Scientist: The target is an anti-sigma factor antagonist from Nonomuraea: MSPLILSCRELPGGVLITVAGELDSSNSDKLQTYAERYCRLGADMVLDLHGLTFLDSRGLHVLLRLQAAVRAQGGVLRLADVQELPARVLEITGVRQALVIEPDVRQAIAAMRERRPDDARLPGGR

The starting design is a nanobody: DVQLVESGGGLVQAGGSLRLSCAASGFFYDDDFEYWGRQAPGKGREWVSGILFDIGFTAYASSVKGRFTISRDNAKNTLYLQMNNLKPEDTALYYCAKLVFTYRLLDYWGQGTQVTVSS

Predicted starting complex, target first:
Amino acid sequence: MSPLILSCRELPGGVLITVAGELDSSNSDKLQTYAERYCRLGADMVLDLHGLTFLDSRGLHVLLRLQAAVRAQGGVLRLADVQELPARVLEITGVRQALVIEPDVRQAIAAMRERRPDDARLPGGR
Amino acid sequence: DVQLVESGGGLVQAGGSLRLSCAASGFFYDDDFEYWGRQAPGKGREWVSGILFDIGFTAYASSVKGRFTISRDNAKNTLYLQMNNLKPEDTALYYCAKLVFTYRLLDYWGQGTQVTVSS
């Protein structure tokens, strides 16, 4: 079992969370708790999944719950850089249909900016 | 291990309805993914509908959305597919399946139940 490694970077209009390792029943609550700390009113969330090598049904559950939480706050959850085995899990289960997936982080951030062109700088930074 | 047995198929006229059942036995995890697939004569397998019951997630192939409803009765350990407004192109062998994540995506499949829709 690869340990789940999480890190975060603030973005104009949201947050980027890097997720690495395997996401399964032993650690799915860790991701949910971590990501919920950054779920803010109106804020988008990008998950950088380039380092995520596997997920199971508990991982799918966390992704769907995070999407619901982000939407409830008025934001959009985007997954970026989904690797081959996690992509296969998403496809087989049909969960891919329910999620917003971008090819890489750069494109996920670009999509976030297209939705929020006026949020390129935080108000406090002016 | 899991054993899956489908029932409820049969011959029905176009516009009619059928309810398929999939009874499961053996050991299983309630948070596994369950789904229906179908295979028409001379065609490959087609994913029809799936459910993650724990979180209330359901998904449907576009060809059946609005006409079919997947559901589960946990007390009976039974998966259902309610099929309304059936069309001749729905004619297929329908099978249920269970994706078990604990065994790294091991699928269990039933043998299927035949649905034939006449015009």
């Amino acid at each position: 079992m690869s340990p789940l490694i999480l890190s975060c970077r603030e973005l104009p209009g949201g947050v980027l969370i890097t997720v690495a390792g395997e996401l399964d029943s032993s650690n799915s609550d860790k991701l949910q708790t971590y990501a919920e700390r950054y779920c803010r009113l109106g804020a988008d969330m990008v998950l950088d999944l380039h380092g995520l090598t596997f997920l199971d049904s508990r991982g799918l559950h966390v992704l769907l719950r995070l999407q619901a939480a982000v939407r409830a706050q008025g934001g959009v959850l985007r997954l970026a850089d989904v690797q081959e085995l996690p992509a296969r899990v998403l496809e087989i289960t049909g969960v891919r249909q329910a999620l917003v997936i971008e090819p890489d982080v750069r494109q996920a951030i670009a999509a976030m900016r297209e939705r929020r062109p006026d949020d390129a700088r935080l108000p406090g930074g002016r | 291990d899991v054993q899956l047995v489908e029932s409820g198929g049969g011959l029905v006229q176009a516009g009619g309805s059928l309810r398929l059942s999939c009874a499961a036995s053996g050991f299983f995890y309630d948070d596994d993914f369950e789904y229906w697939g179908r295979q028409a004569p001379g065609k490959g397998r087609e994913w029809v509908s799936g459910i993650l019951f724990d979180i209330g997630f359901t998904a449907y192939a576009s060809s059946v959305k609005g006409r079919f409803t997947i559901s589960r009765d946990n007390a009976k350990n039974t998966l259902y597919l309610q099929m309304n407004n059936l069309k001749p192109e729905d004619t297929a062998l329908y099978y249920c399946a269970k994706l078990v994540f604990t065994y790294r995506l091991l699928d269990y499949w039933g043998q299927g139940t035949q649905v034939t829709v006449s015009s």

How does it sit on the target?

Colleague: Numbering sequentially along each chain, the binder's CDR3 lays F101 against target D56, S57, L60 and V89, with L105 also on V89. In CDR2, I55 meets target H61 and L64, while F57 covers L64, V95 and A98. In CDR1, F33 rests on target T93, and D31 makes a backbone hydrogen bond to S57 and a salt bridge with R58. These structures and every effect on binding are computed, so they are plausible estimates rather than measurements.

Scientist: What does F33V in CDR1 do?

Colleague: Predicted binding is improved, and this mutant becomes the working design. Valine still rests on target T93. Binder D31 loses target R58, but Y35 now meets target I92, and framework W47 reaches G94 and hydrogen-bonds to the I92 backbone. Removing the ring may let these neighbours settle closer.

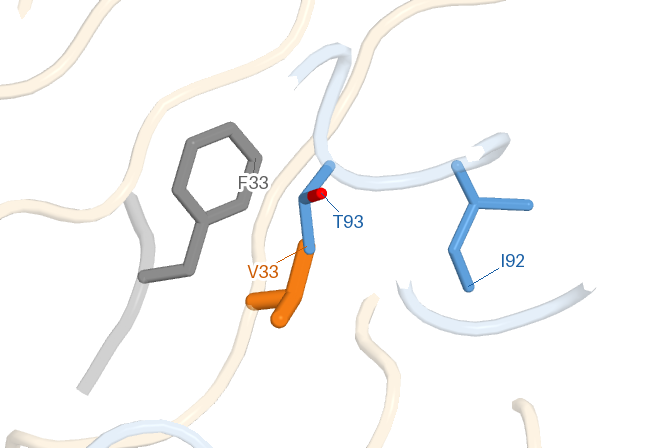
F33V near target I92 and T93, with the old side chain gray, the new one orange and target residues blue. In every panel, a dashed line is a polar contact in that particular model; only those that persist from model to model count as bonds in the text.

Scientist: And L106P in CDR3?

Colleague: It reduces predicted binding. Neither residue touches the target consistently, but neighbouring L105 loses target F54 and L85, and binder Y60 loses its backbone hydrogen bond to Q97. Proline restricts the backbone, so it probably distorts the loop.

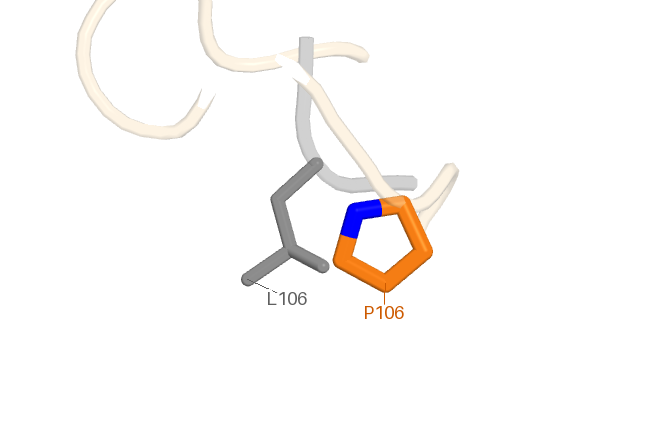
L106P, with no target residue close enough to draw.

Scientist: What about going smaller at 33, with V33A?

Colleague: Predicted binding improves again, and alanine is carried forward. It only grazes target T93, where valine sat firmly, while binder D54 gains a hydrogen bond to target S57. Leaving room here seems to matter more than direct contact.

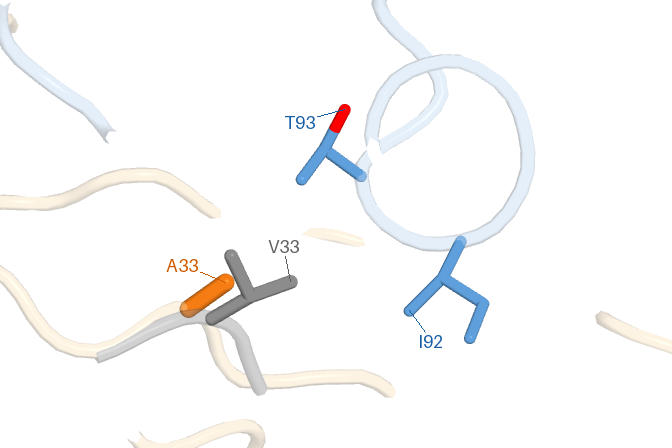
V33A beside target I92 and T93.

Scientist: How does I55N in CDR2 fare with D107E in CDR3?

Colleague: The pair reduces predicted binding. N55 stays against target H61 and adds a hydrogen bond to it, and E107 preserves the salt bridge with R88. Elsewhere, binder D54 loses its bond to target S57, and R104 its salt bridge with E22. Burying a polar amide may cost more than its bond repays, but the two effects cannot be separated.

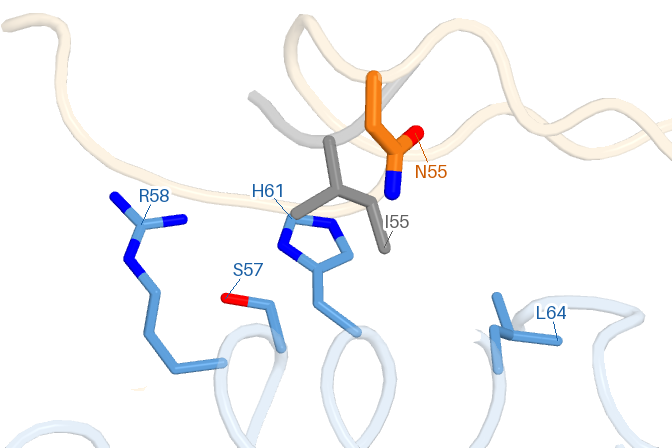
I55N among target S57, R58, H61 and L64.

Scientist: Suppose CDR2 takes D54W and F57N together.

Colleague: Predicted binding is greatly reduced, and the mutant cannot be placed reliably on the target. In the working design, D54 bonds to target S57, and F57 covers L64, G94, V95 and A98. Asparagine seems a poor match for that nonpolar patch, and tryptophan may crowd its site, but either could be responsible.

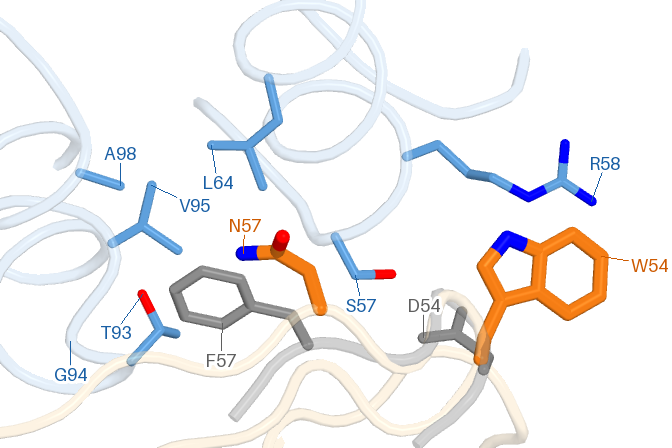
D54W and F57N with target S57, R58, L64, T93, G94, V95 and A98.

Scientist: What happens with F101L and R104S in CDR3?

Colleague: There is a large reduction in predicted binding. Leucine touches target D56, S57 and V89, as phenylalanine does, though it may fill the space less well. Serine gives up arginine's salt bridge with target E22 and its contact with F54, and binder L105 loses a backbone hydrogen bond to R88. Neither substitution can take the blame alone.

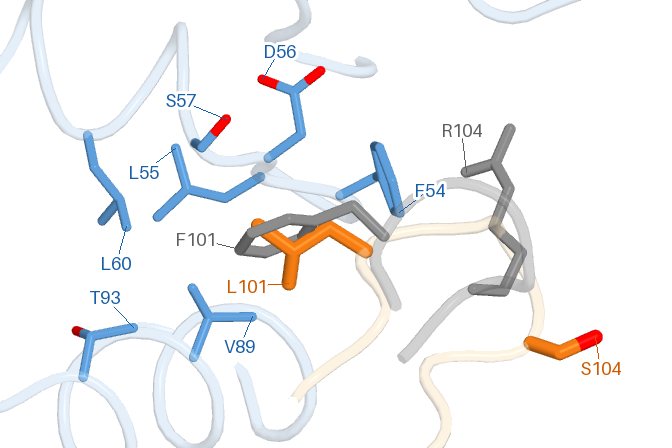
F101L and R104S with target F54, D56, S57, L60 and V89.

Scientist: And R104H by itself?

Colleague: Predicted binding is reduced. Histidine holds neither target E22 nor F54, plausibly because it is shorter than arginine and mostly uncharged. Target S57 also switches its hydrogen bond from binder D54 to D31.

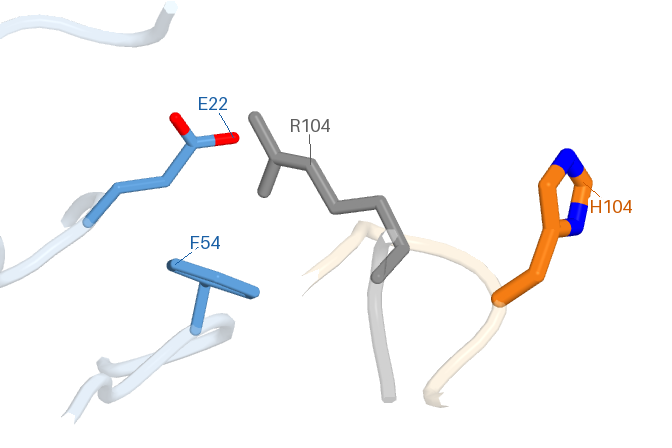
R104H near target E22 and F54.

Scientist: What about F101T with D107Q, both in CDR3?

Colleague: Together they sharply reduce predicted binding. Threonine keeps target D56 and bonds to the S57 backbone, but no longer reaches V89. Neutral glutamine gives up the salt bridge with target R88, merely brushing it and I92. Binder D54 and L105 also lose their hydrogen bonds. Lost packing and lost charge could both contribute.

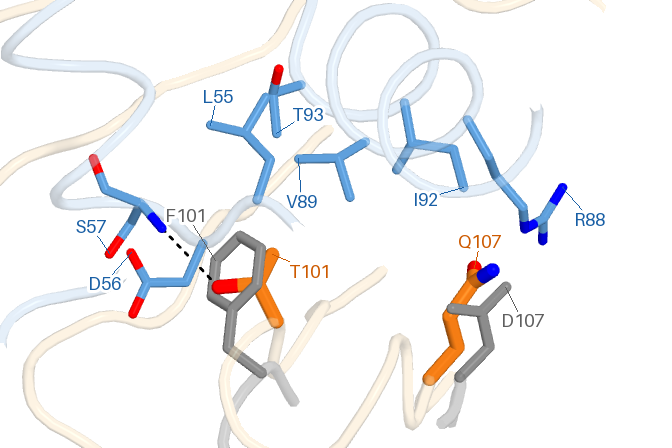
F101T and D107Q with target D56, S57, R88, V89 and I92.

Scientist: Does D30S in CDR1 change anything?

Colleague: Predicted binding is essentially unchanged, so the working design keeps D30. Neither side chain has a lasting target contact. The backbone bond from binder L105 to target R88 disappears here too, which suggests that its loss alone does not explain the large reductions.

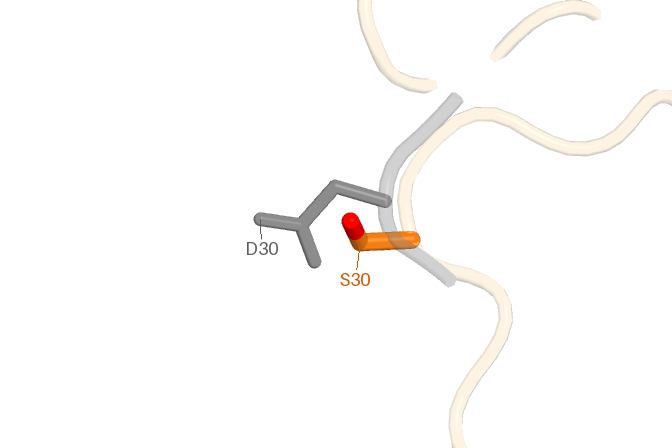
D30S, with no target residue within drawing range.

Scientist: What does F101T do alone?

Colleague: It greatly reduces predicted binding, even with D107 intact. Of the ring's contacts with target D56, S57 and V89, only D56 remains. Binder D54 and L105 again lose their hydrogen bonds, and a new contact between W47 and target I92 does not compensate. Threonine is probably too small to span this site.

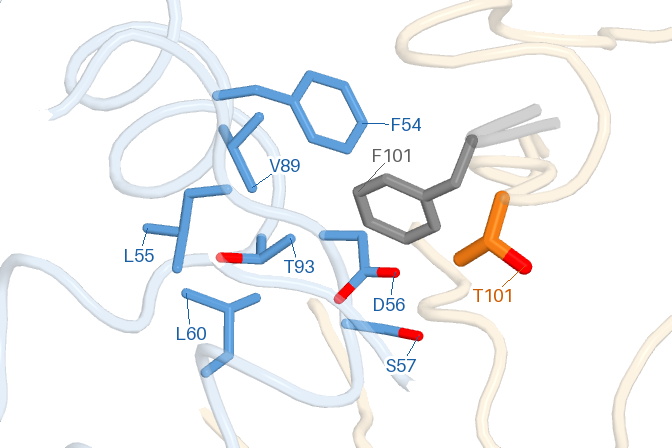
F101T facing target D56, S57, L60, V89 and T93.

Scientist: How about D31Y in CDR1?

Colleague: This mutant shows reduced predicted binding. Aspartate sits near target D56, another negative charge, so replacing it might seem helpful. But tyrosine finds no stable partner, and binder D54 loses its bond to target S57. The contacts do not fully explain the result.

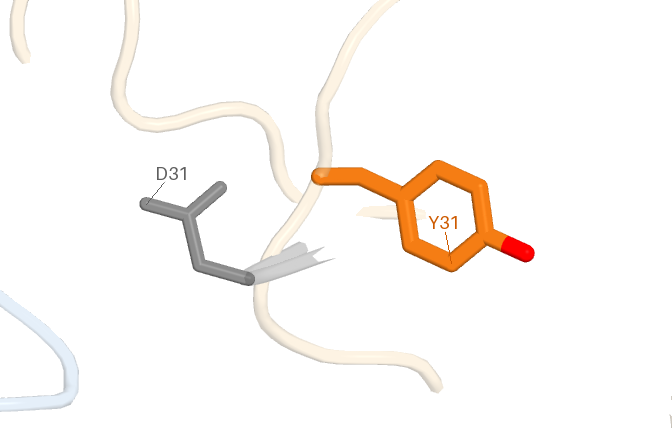
D31Y, with the old binder overlaid on the new pose and no target residue near enough to draw.

Scientist: And F101S in CDR3?

Colleague: Predicted binding is much reduced. Serine touches target D56 and hydrogen-bonds to both the backbone and side chain of S57, but loses V89, while the bonds from binder D54 and L105 disappear. New polar bonds apparently cannot replace the ring's broad nonpolar surface.

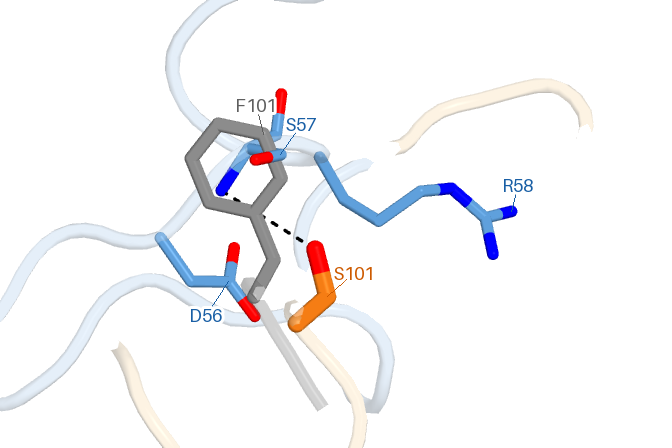
F101S near target D56, S57 and R58, with the old binder overlaid on the new pose.

Scientist: What comes of F57R in CDR2?

Colleague: A large reduction in predicted binding, with no trustworthy pose from which to read new contacts. Phenylalanine lies across target L64, G94, V95 and A98, none of which offers an opposite charge to arginine. This single substitution suggests that the patch needs a hydrophobic partner, which also fits the mutant containing F57N.

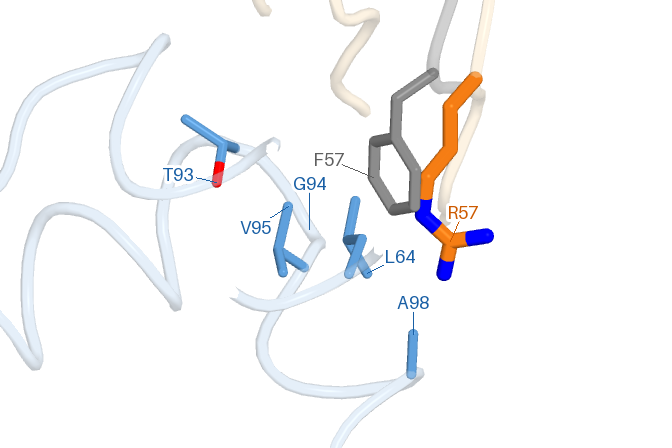
F57R with target L64, T93, G94, V95 and A98.

Scientist: What about Y35L in CDR1 plus L52I in CDR2?

Colleague: That combination reduces predicted binding. L35 only skims target I92, where tyrosine rests fully, and I52 keeps T93 but loses L60. Binder L105 lets go of target L85 and R88, and D54 of S57. Both replacements are hydrophobic, so shape probably matters, though their separate contributions are unknown.

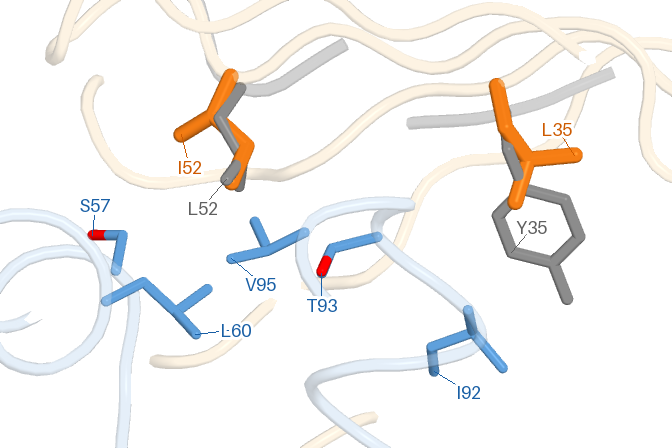
Y35L and L52I with target S57, L60, I92, T93 and V95.

Scientist: And D32S in CDR1 with Y103K in CDR3?

Colleague: Predicted binding is improved, and both join the working design. Position 32 has no regular target contact before or after. Y103 has none either, but lysine forms a salt bridge with target E22, while binder R104 releases E22 and F54. Binder F101 gains target L60 and T93, and D31 replaces D54 as the partner of S57. The new charge pair may seat the ring better, but D32S could also contribute.

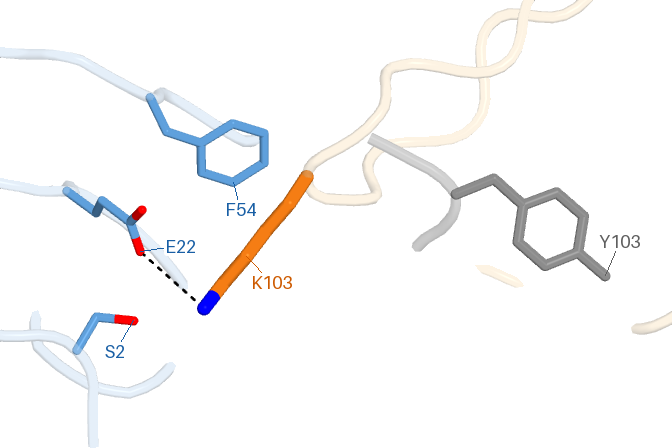
Y103K near target S2, E22 and F54, with the old binder overlaid on the new pose.

Scientist: Which design comes out best overall?

Colleague: That one, carrying D32S, F33A and Y103K relative to the start. Its predicted binding is greatly improved over the starting design, and its interface is modelled with confidence. Its sequence is: DVQLVESGGGLVQAGGSLRLSCAASGFFYDDSAEYWGRQAPGKGREWVSGILFDIGFTAYASSVKGRFTISRDNAKNTLYLQMNNLKPEDTALYYCAKLVFTKRLLDYWGQGTQVTVSS

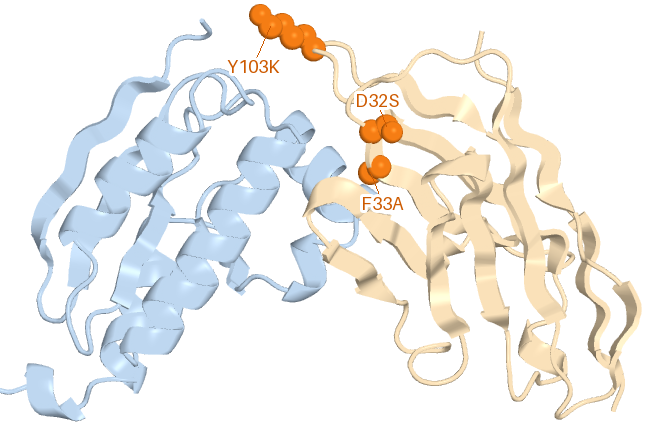
The whole final complex, with the target pale blue, the binder pale orange and side chains that differ from the start as orange spheres.

Scientist: So what does this target want from a binder?

Colleague: The predictions favor two aromatic anchors: binder F101 across target D56, S57, L60, V89 and T93, and binder F57 on target L64, G94, V95 and A98. Around them, binder Y35, W47, L52, A59 and L99 enclose target I92 to G94, while I55 meets H61 and L105 rests on L85 and V89. Binder position 33 does best with a small side chain.

They also favor a long, positive CDR3 side chain reaching target E22, supplied here from position 103 or 104. The hydrogen bond from binder D54 to target S57 looks replaceable, since the best design uses D31 instead.

The things to avoid are small or polar replacements for the anchors, bulk at 33, proline at 106 and leaving target E22 unpaired. In these predictions, extra hydrogen bonds do not make up for lost hydrophobic fit.